Side-chain replacements in a nanobody against pyrimidine/purine nucleoside phosphorylase

The site on this Bacteroidota pyrimidine/purine nucleoside phosphorylase poses a mixed chemical problem. Its strands and loops place aromatic rings beside charged side chains and exposed backbone, so a binder has to cover nonpolar surface while supplying partners for the polar groups it takes away from water. All structures and outcomes here are computed rather than measured, with each effect drawn from a comparison of predicted interfaces.

Target sequence: MSTTNNESPVAHNSYFDGTVQSLALATDKGKATVGVMKPGKYTFGTAAPEEMIVVAGELNVKLPGEDWAVYYAHQPFSIAANQSFDVSCDNDVAYICYYG

Starting nanobody: QVQLQESGGGLVQAGGSLRLSCAASGRTSSINYEGWYRQAPGKEREFVATIYWSGSTLYADSVKGRFTISRDNAKNTVYLQMNSLKPEDTAVYYCAAAETDDPHGALHEEGYDYWGQGTQVTVSS

The two are predicted to dock like this:
Amino acid sequence: MSTTNNESPVAHNSYFDGTVQSLALATDKGKATVGVMKPGKYTFGTAAPEEMIVVAGELNVKLPGEDWAVYYAHQPFSIAANQSFDVSCDNDVAYICYYG
Amino acid sequence: QVQLQESGGGLVQAGGSLRLSCAASGRTSSINYEGWYRQAPGKEREFVATIYWSGSTLYADSVKGRFTISRDNAKNTVYLQMNSLKPEDTAVYYCAAAETDDPHGALHEEGYDYWGQGTQVTVSS
């Protein structure tokens, strides 16, 4: 169940039974979320173009029309709006996602 | 608090069309995306379509090209236009809405905060 309070100083999101959680922030580069995911497989949707950067851990990513690839800490990837993509990890992963 | 009310379900022959409506009331300005899910007898509820505040949309593969989700902000209403209906589209259709501005969970039930009561769609062969 998603939980959020956009009136809070820091919006918090939790889904996949709490195994993926994120916090929202404003940056010089626009809106972003910083997230943590526990080991598992997840499918994410997009509303706007995104750049996602792994901050800690190793993330397996399947982008639309591509094969699975591994992204390590500090490696980015981009996704267009109106897409879904799959991710998986064997250990905890932290990431930052920039929107727009 | 947001309340969602679906309408427009019914019985239709295969190949036909229906338009579902989801009227939202209450604190609707807090909604960031809305979607449709469906549940056939004996099956888990499954994703059908989502529309984000931005106008961006997502569809399940099984409905792409046949269903269109749209939003009328003046009426706080989301529509699901269902064309070329098949017997396998028979299900209770649920409208759902989310306050989160993180789009990543929109293909999963956990990504939504509010749910309607459902409207039955039955497609006869």
């Amino acid at each position: 169940m998603s939980t959020t309070n956009n009136e809070s100083p820091v919006a918090h999101n939790s889904y996949f039974d709490g195994t993926v959680q994120s916090l929202a922030l404003a940056t010089d580069k626009g809106k972003a979320t910083v997230g943590v995911m526990k080991p598992g497989k997840y499918t994410f949707g997009t509303a706007a173009p995104e750049e996602m950067i792994v901050v800690a851990g190793e993330l397996n990513v399947k982008l639309p029309g591509e094969d699975w690839a591994v992204y390590y800490a500090h490696q980015p990837f981009s996704i267009a709006a109106n897409q879904s993509f799959d991710v998986s990890c064997d250990n905890d992963v932290a990431y930052i996602c920039y929107y727009g | 608090q947001v309340q969602l009310q679906e309408s427009g379900g019914g019985l239709v022959q295969a190949g036909g069309s229906l338009r579902l409506s989801c009227a939202a009331s209450g604190r609707t300005s807090s909604i960031n995306y809305e979607g449709w899910y469906r549940q056939a007898p004996g099956k888990e509820r499954e994703f059908v379509a989502t529309i984000y505040w931005s106008g961006s949309t997502l569809y399940a593969d099984s409905v792409k090209g046949r269903f269109t989700i749209s939003r009328d902000n003046a009426k706080n209403t989301v529509y699901l236009q269902m064309n070329s209906l098949k017997p396998e589209d028979t299900a209770v259709y649920y409208c759902a809405a989310a306050e989160t501005d993180d789009p990543h969970g929109a293909l999963h039930e956990e990504g939504y905060d509010y749910w309607g009561q459902g409207t039955q769609v039955t497609v006869s062969s």

Numbering is sequential along each chain and follows no antibody scheme. In the starting model, the binder's CDR2 lies against target Thr46, Ala47, Asn82 and Gln83. In CDR3, Asp101 pairs with target Lys31, His104 sits among target Tyr15, Phe44, Glu50 and Cys97, and later residues reach the target's N-terminus. Each variant is made from and compared with the reference, the best design so far, and every replacement is in the binder.

Variant 1 combines Tyr52Trp in CDR2 with Glu110Asp in CDR3. Tyr52 rests on target Thr46 and Ala47, while Glu110 lies against target Met1, Tyr15 and Phe16, bonds backbone to backbone with Ser2, and sits near the like charge of Asp17. Predicted binding is improved, and this becomes the reference. The larger Trp52 ring also covers target Gly45, and Asp110 adds hydrogen bonds to the target backbone at Met1, Phe16 and Asp17. The shorter acid may position its carboxylate better, though either replacement could be responsible.

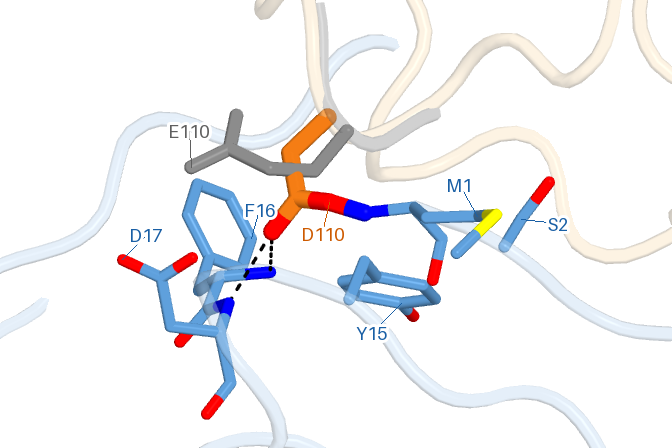
Glu110Asp beside target Met1, Ser2, Tyr15, Phe16 and Asp17, with the old side chain gray, the new one orange and target residues blue. Each close-up shows one of several predicted models, with close polar atoms joined by dashes; only those that persist from model to model count as bonds in the text.

Variant 2 carries Trp52Tyr and, in CDR3, Pro103Asp. Trp52 covers target Gly45 through Ala47, and Pro103 meets target Ala47 and Tyr99. Predicted affinity is lower. Tyr52 gives up Gly45, and Asp103 leaves Tyr99 and sits close to target Glu50. Repulsion between these acids is a plausible cost, alongside the smaller ring and the loss of the binder's salt bridge to target Lys31.

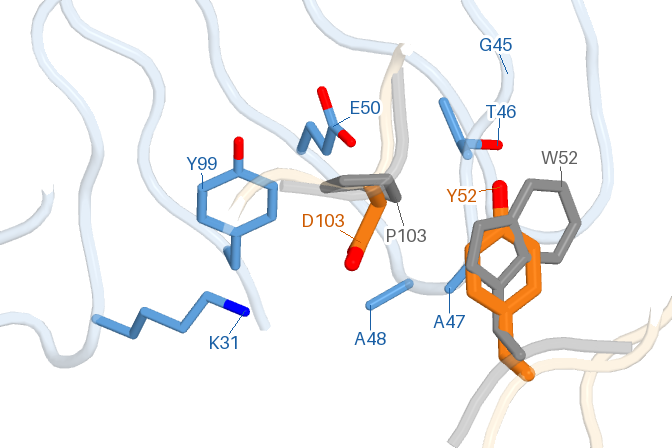
Pro103Asp and Trp52Tyr with target Lys31, Gly45 to Ala48, Glu50 and Tyr99.

In variant 3, Asp110Ile and Asp113Asn change CDR3 acids that hydrogen-bond to the target, the first to backbone around Met1 and Phe16 and the second to Ser2. The result is a far poorer predicted binder. Ile110 retains only target Tyr15, Asn113 has no lasting contact, and the Lys31 salt bridge disappears. Isoleucine's side chain cannot accept hydrogen bonds, which probably loosens this end of the loop.

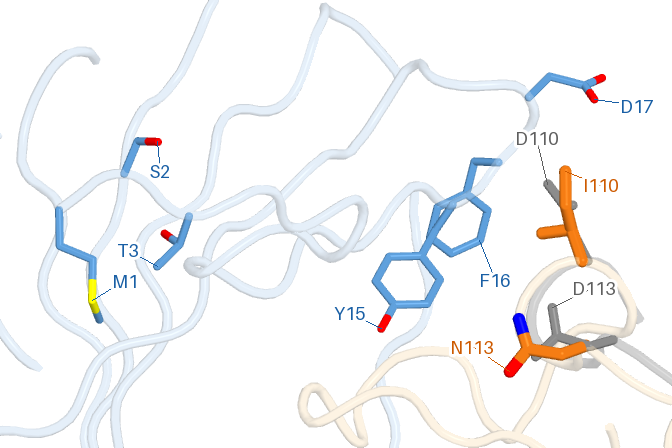
Asp110Ile and Asp113Asn with target Met1 to Thr3 and Tyr15 to Asp17.

Variant 4 introduces Pro103Ser and Gly111Ser in CDR3. The proline leans on target Ala47 and Tyr99, whereas the glycine only grazes target Ser2. Predicted binding is reduced. Neither serine makes more than glancing contact, binder Asp110 slips off target Tyr15, and the Lys31 salt bridge is again lost. Proline's ring may supply nonpolar contact and loop rigidity that serine lacks.

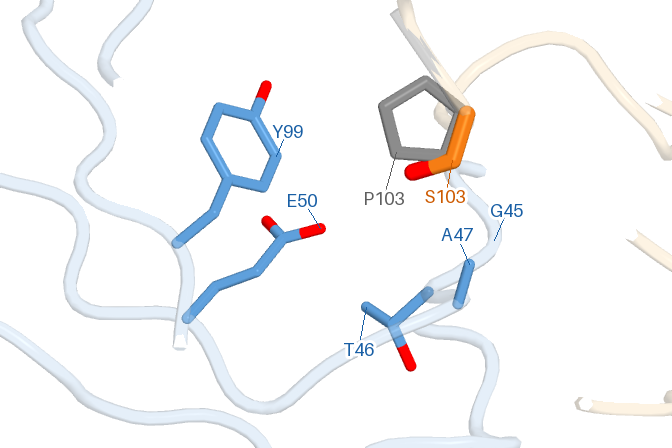
Pro103Ser with target Gly45, Thr46, Ala47, Glu50 and Tyr99.

Variant 5 has Arg27Gln in CDR1, Ser56Leu in CDR2 and Leu107His in CDR3. Arg27 has no stable target contact, Ser56 hydrogen-bonds to target Asn82 and the Ala47 backbone, and Leu107 brushes target Thr43, Gly45 and Ser84. The combination is computed to be strongly unfavorable. The nanobody cannot be placed reliably, so its new contacts are unknown, though leucine may be too bulky at position 56.

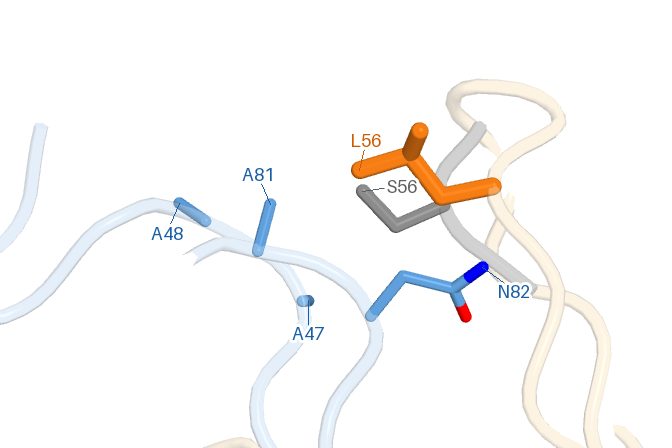
Ser56Leu with target Ala47, Ala48, Ala81 and Asn82.

Variant 6 pairs Trp52Tyr with Gly105Leu in CDR3. The tryptophan spans target Gly45 to Ala47, and the glycine hardly reaches target Tyr15. Predicted affinity is lower. Leu105 does settle against target Tyr15, Phe16 and Phe44, but Tyr52 loses target Gly45, and binder residues 101 to 103 give up contacts with target Lys31, Asn13 and Ala47. The added nonpolar contact may come at the expense of its neighbors' fit.

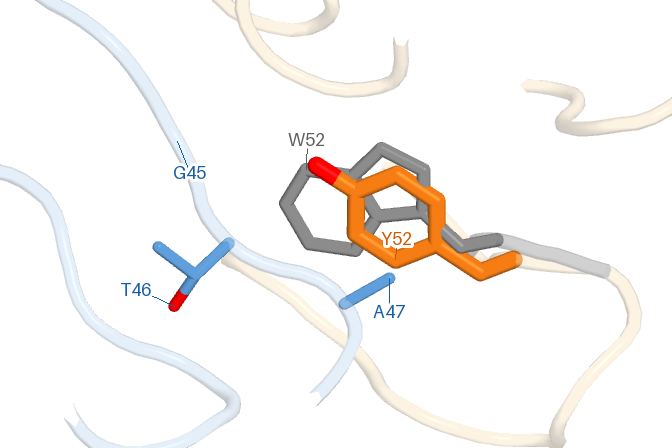
Trp52Tyr with target Gly45, Thr46 and Ala47.

Variant 7 brings together Thr57Met in CDR2, Pro103Leu and Gly105Lys. Thr57 and Gly105 lightly touch target Asn82 and Tyr15, respectively, and Pro103 rests on target Ala47 and Tyr99. Predicted binding is greatly reduced, and no dependable bound arrangement emerges. Exchanging both a proline and a glycine could reshape the backbone that presents binder His104.

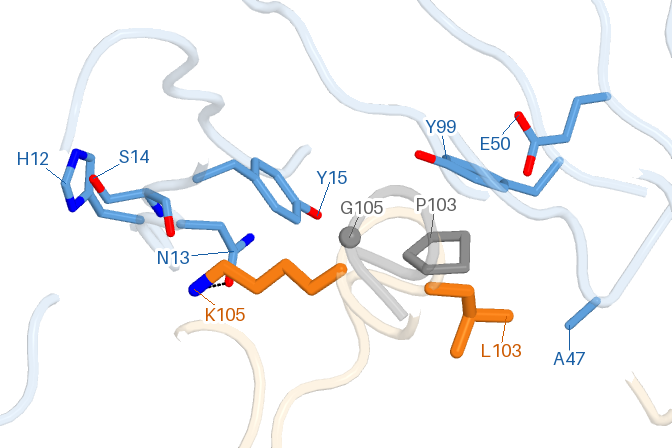
Pro103Leu and Gly105Lys with target His12 to Tyr15, Ala47, Glu50 and Tyr99.

Variant 8 contains Thr57Gln, His104Val and Tyr112Leu. Thr57 and the CDR3 residue Tyr112 only skim the target. His104 nests among target Tyr15, Phe44, Cys97 and Tyr99, hydrogen-bonding to Glu50 and, through its backbone, to Gly45. Predicted affinity is much lower. Val104 keeps only Phe44, while Gln57 makes a backbone hydrogen bond to target Asn82 and Leu112 has no regular partner. The likeliest cause is the loss of histidine, whose flat, polar ring can serve aromatic and acidic neighbors at once.

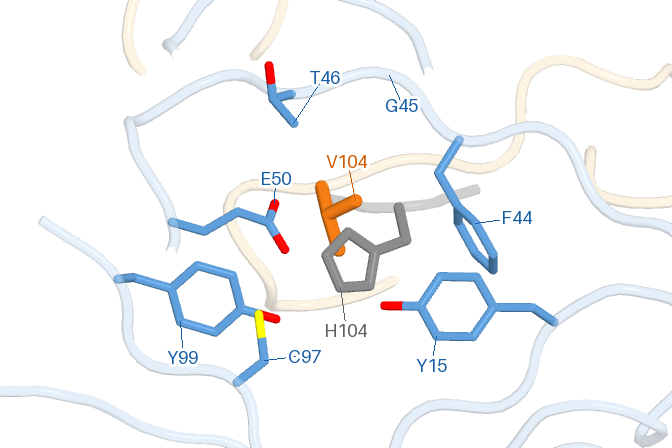
His104Val with target Tyr15, Phe44, Gly45, Glu50, Cys97 and Tyr99.

In variant 9, the replacements are Ser56Met and Asp101Tyr. Ser56 bonds to target Ala47 and Asn82, and Asp101 forms the salt bridge with target Lys31. This is a much poorer predicted binder, with a placement too uncertain to read contacts from. Removing the charge pair and crowding position 56 are both reasonable suspects.

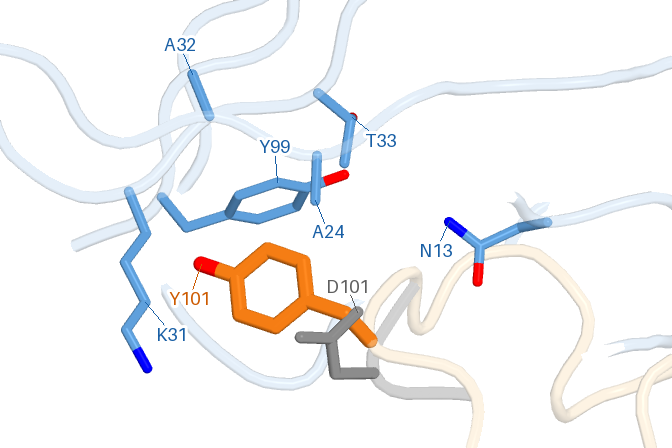
Asp101Tyr with target Asn13, Lys31, Thr33 and Tyr99.

Variant 10 alters neighbors in CDR2 through Ser56Gly and Thr57Asp. Ser56 hydrogen-bonds to target Ala47 and Asn82, and Thr57 just reaches Asn82. The pair is computed to be favorable and is carried into the reference. The new residues scarcely touch Asn82, but binder Trp52, while leaving target Gly45, now hydrogen-bonds to Asn82 and the target Thr46 backbone. Binder Pro103 picks up Gly45. Removing the serine side chain may let the tryptophan settle differently, although Asp57 could also contribute.

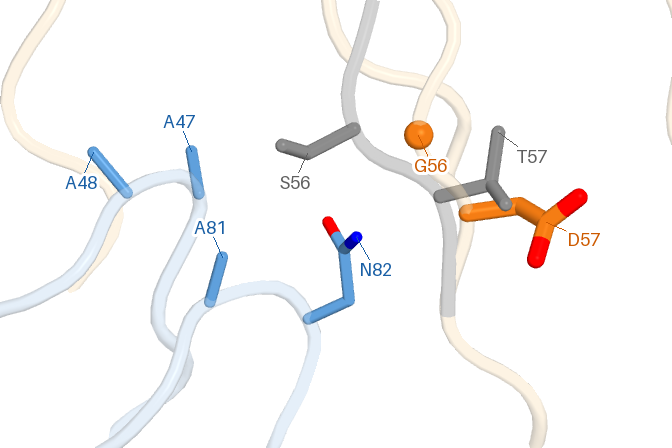
Ser56Gly and Thr57Asp with target Ala47, Ala48, Ala81 and Asn82.

Variant 11 carries Trp52Arg, Ser54Met and Leu107Phe. Trp52 engages target Thr46, Ala47 and Asn82, nearby Ser54 grazes Ala47, and Leu107 skirts target Thr43, Gly45 and Ser84. Predicted binding is sharply reduced. The modelled complex is unreliable, but a flexible cation seems a poor substitute for the indole, and the other two replacements may add unwelcome bulk.

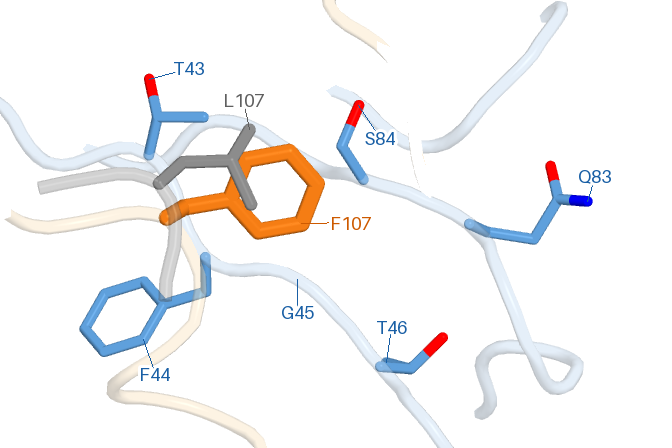
Leu107Phe with target Thr43 to Thr46, Gln83 and Ser84.

Variant 12 combines Ser29Phe in CDR1 with His108Asp in CDR3. Ser29 has no consistent partner on the target, and His108 lies against target Phe16. Predicted affinity is lower. Asp108 stays on Phe16 and hydrogen-bonds to its backbone, while binder Asp110 loses its own bond there. Phe29 remains disengaged, and this exchange of contacts does not explain the decline.

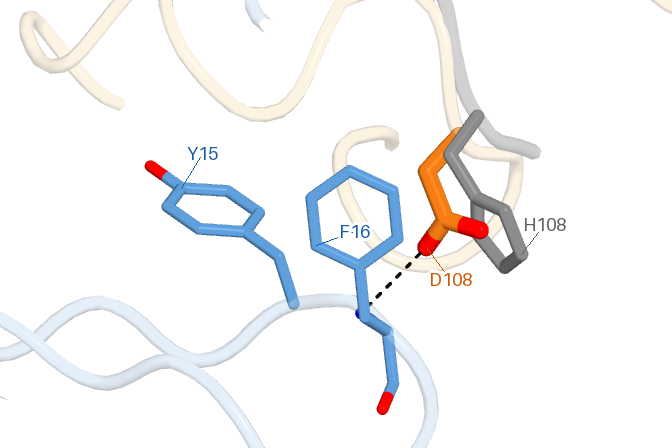
His108Asp with target Tyr15 and Phe16.

Variant 13 combines Asn32Arg in CDR1 with Glu99Asp and His108Asp in CDR3. Asn32 makes no lasting contact, Glu99 brushes target Thr4, and His108 rests on target Phe16. Predicted affinity is higher, and all three replacements enter the reference. Asp108 again takes over the Phe16 backbone bond, Asp99 grazes target Ser2 and Thr4, Arg32 finds no steady partner, and binder His104 regains target Tyr99. Since Asp108 behaves as in variant 12, the difference presumably lies with the accompanying replacements, perhaps through loop shape.

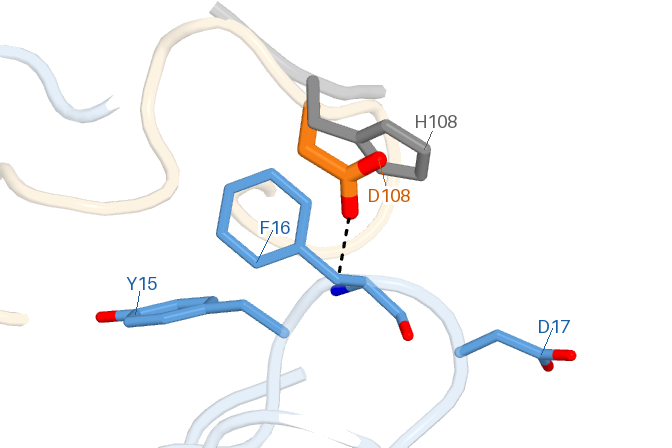
His108Asp with target Tyr15, Phe16 and Asp17.

Variant 14 has Trp52Tyr, Gly56Ser and Asp108Asn. Trp52 hydrogen-bonds to target Thr46 and Asn82, Gly56 lightly meets Asn82, and Asp108 bonds to the target Phe16 backbone. The set is computed to be highly unfavorable. Tyr52 and Asn108 stay in contact but lack those hydrogen bonds, while binder Ser54, Ser56, Asp57 and Leu58 gain contacts with target Ala47 or Asn82. The lost interactions appear to matter more than the added ones.

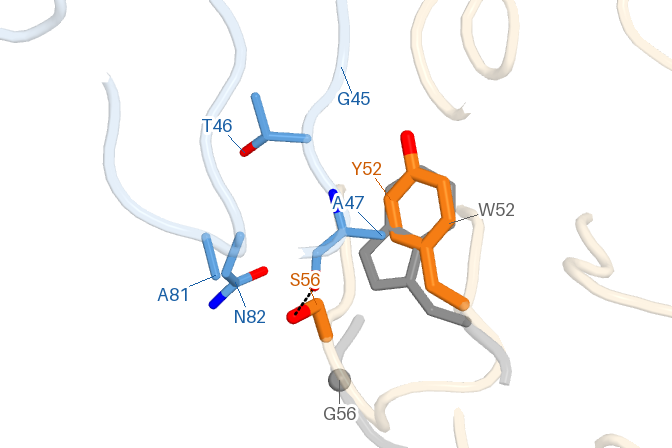
Trp52Tyr and Gly56Ser with target Gly45 to Ala47, Ala81 and Asn82.

Variant 15 introduces Asp99Glu and Gly111Ser. Asp99 has only faint contact with target Ser2 and Thr4, as does Gly111 with target Tyr15. Predicted binding is much reduced. Glu99 has no stable contact and Ser111 still only grazes Tyr15, yet binder Trp52 loses its hydrogen bonds and Pro103 leaves target Gly45. Local contacts do not account for so large an effect, which may reflect a change in CDR3 that reseats the nanobody.

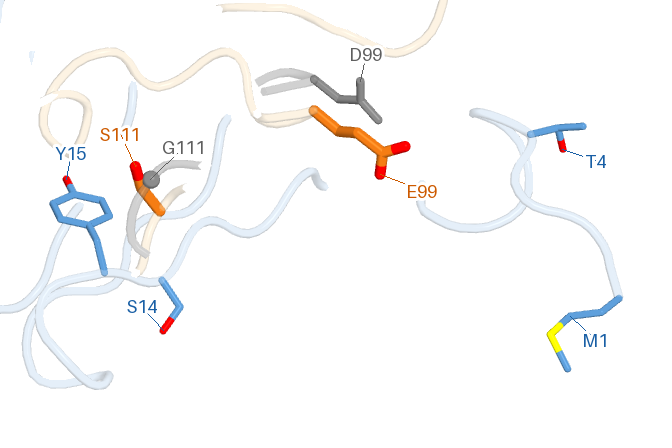
Gly111Ser and Asp99Glu with target Met1, Thr4, Ser14 and Tyr15.

Variant 16 contains Asp102Tyr, Asp108Trp and Gly111Arg, all in CDR3. Asp102 fits against target Asn13, Tyr15 and Thr33 and hydrogen-bonds to Tyr15 and Ser22. Asp108 bonds to target Phe16, and Gly111 skims Tyr15. Predicted affinity is far lower, and no trustworthy complex results. The large side chains probably crowd the surface around Tyr15 while removing hydrogen-bonding carboxylates.

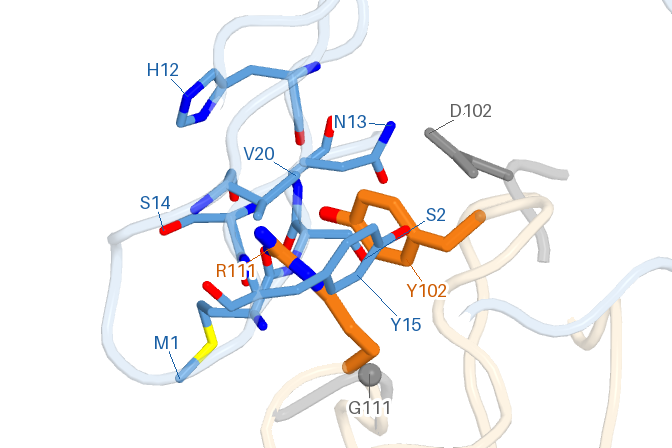
Asp102Tyr and Gly111Arg, overlaid on the reference's pose, with target Met1 to Thr3, His12 to Tyr15 and Val20.

The best design overall is variant 13, a far better predicted binder than the starting nanobody, with a confidently modelled interface. It carries Asn32Arg, Tyr52Trp, Ser56Gly, Thr57Asp, Glu99Asp, His108Asp and Glu110Asp.

Final sequence: QVQLQESGGGLVQAGGSLRLSCAASGRTSSIRYEGWYRQAPGKEREFVATIWWSGGDLYADSVKGRFTISRDNAKNTVYLQMNSLKPEDTAVYYCAAADTDDPHGALDEDGYDYWGQGTQVTVSS

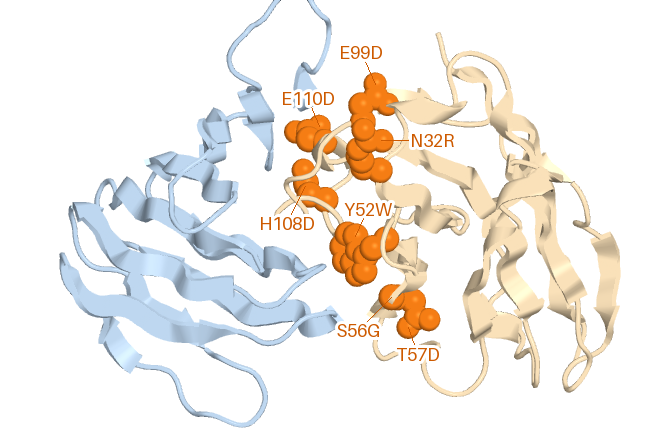
The whole final complex, with the target pale blue, the binder pale orange and the side chains that differ from the start shown as orange spheres.

For this target, the predictions favor a CDR3 that sets short acids around a proline and a histidine. Binder Asp101 pairs with target Lys31, and Asp102 fits by target Asn13, Tyr15 and Ser22. Pro103 supplies a compact nonpolar ring against target Ala47 and Tyr99, and His104 a polar ring between target Phe44 and Glu50. Asp108 and Asp110 hydrogen-bond to the target backbone at Phe16 and Asp17, and Asp113 to target Ser2. In CDR2, the preferred arrangement is tryptophan at 52, offering both a broad ring and a hydrogen-bond donor near target Thr46 and Asn82, accompanied by Gly56 and Asp57.

The predictions disfavor designs that remove the CDR3 acids, replace Pro103 or His104, bring an acid near target Glu50, or add bulk at binder positions 56, 105 and 111, where the glycines make little contact themselves. Because every variant changes several residues, these preferences are firmer for the combinations than for any single position.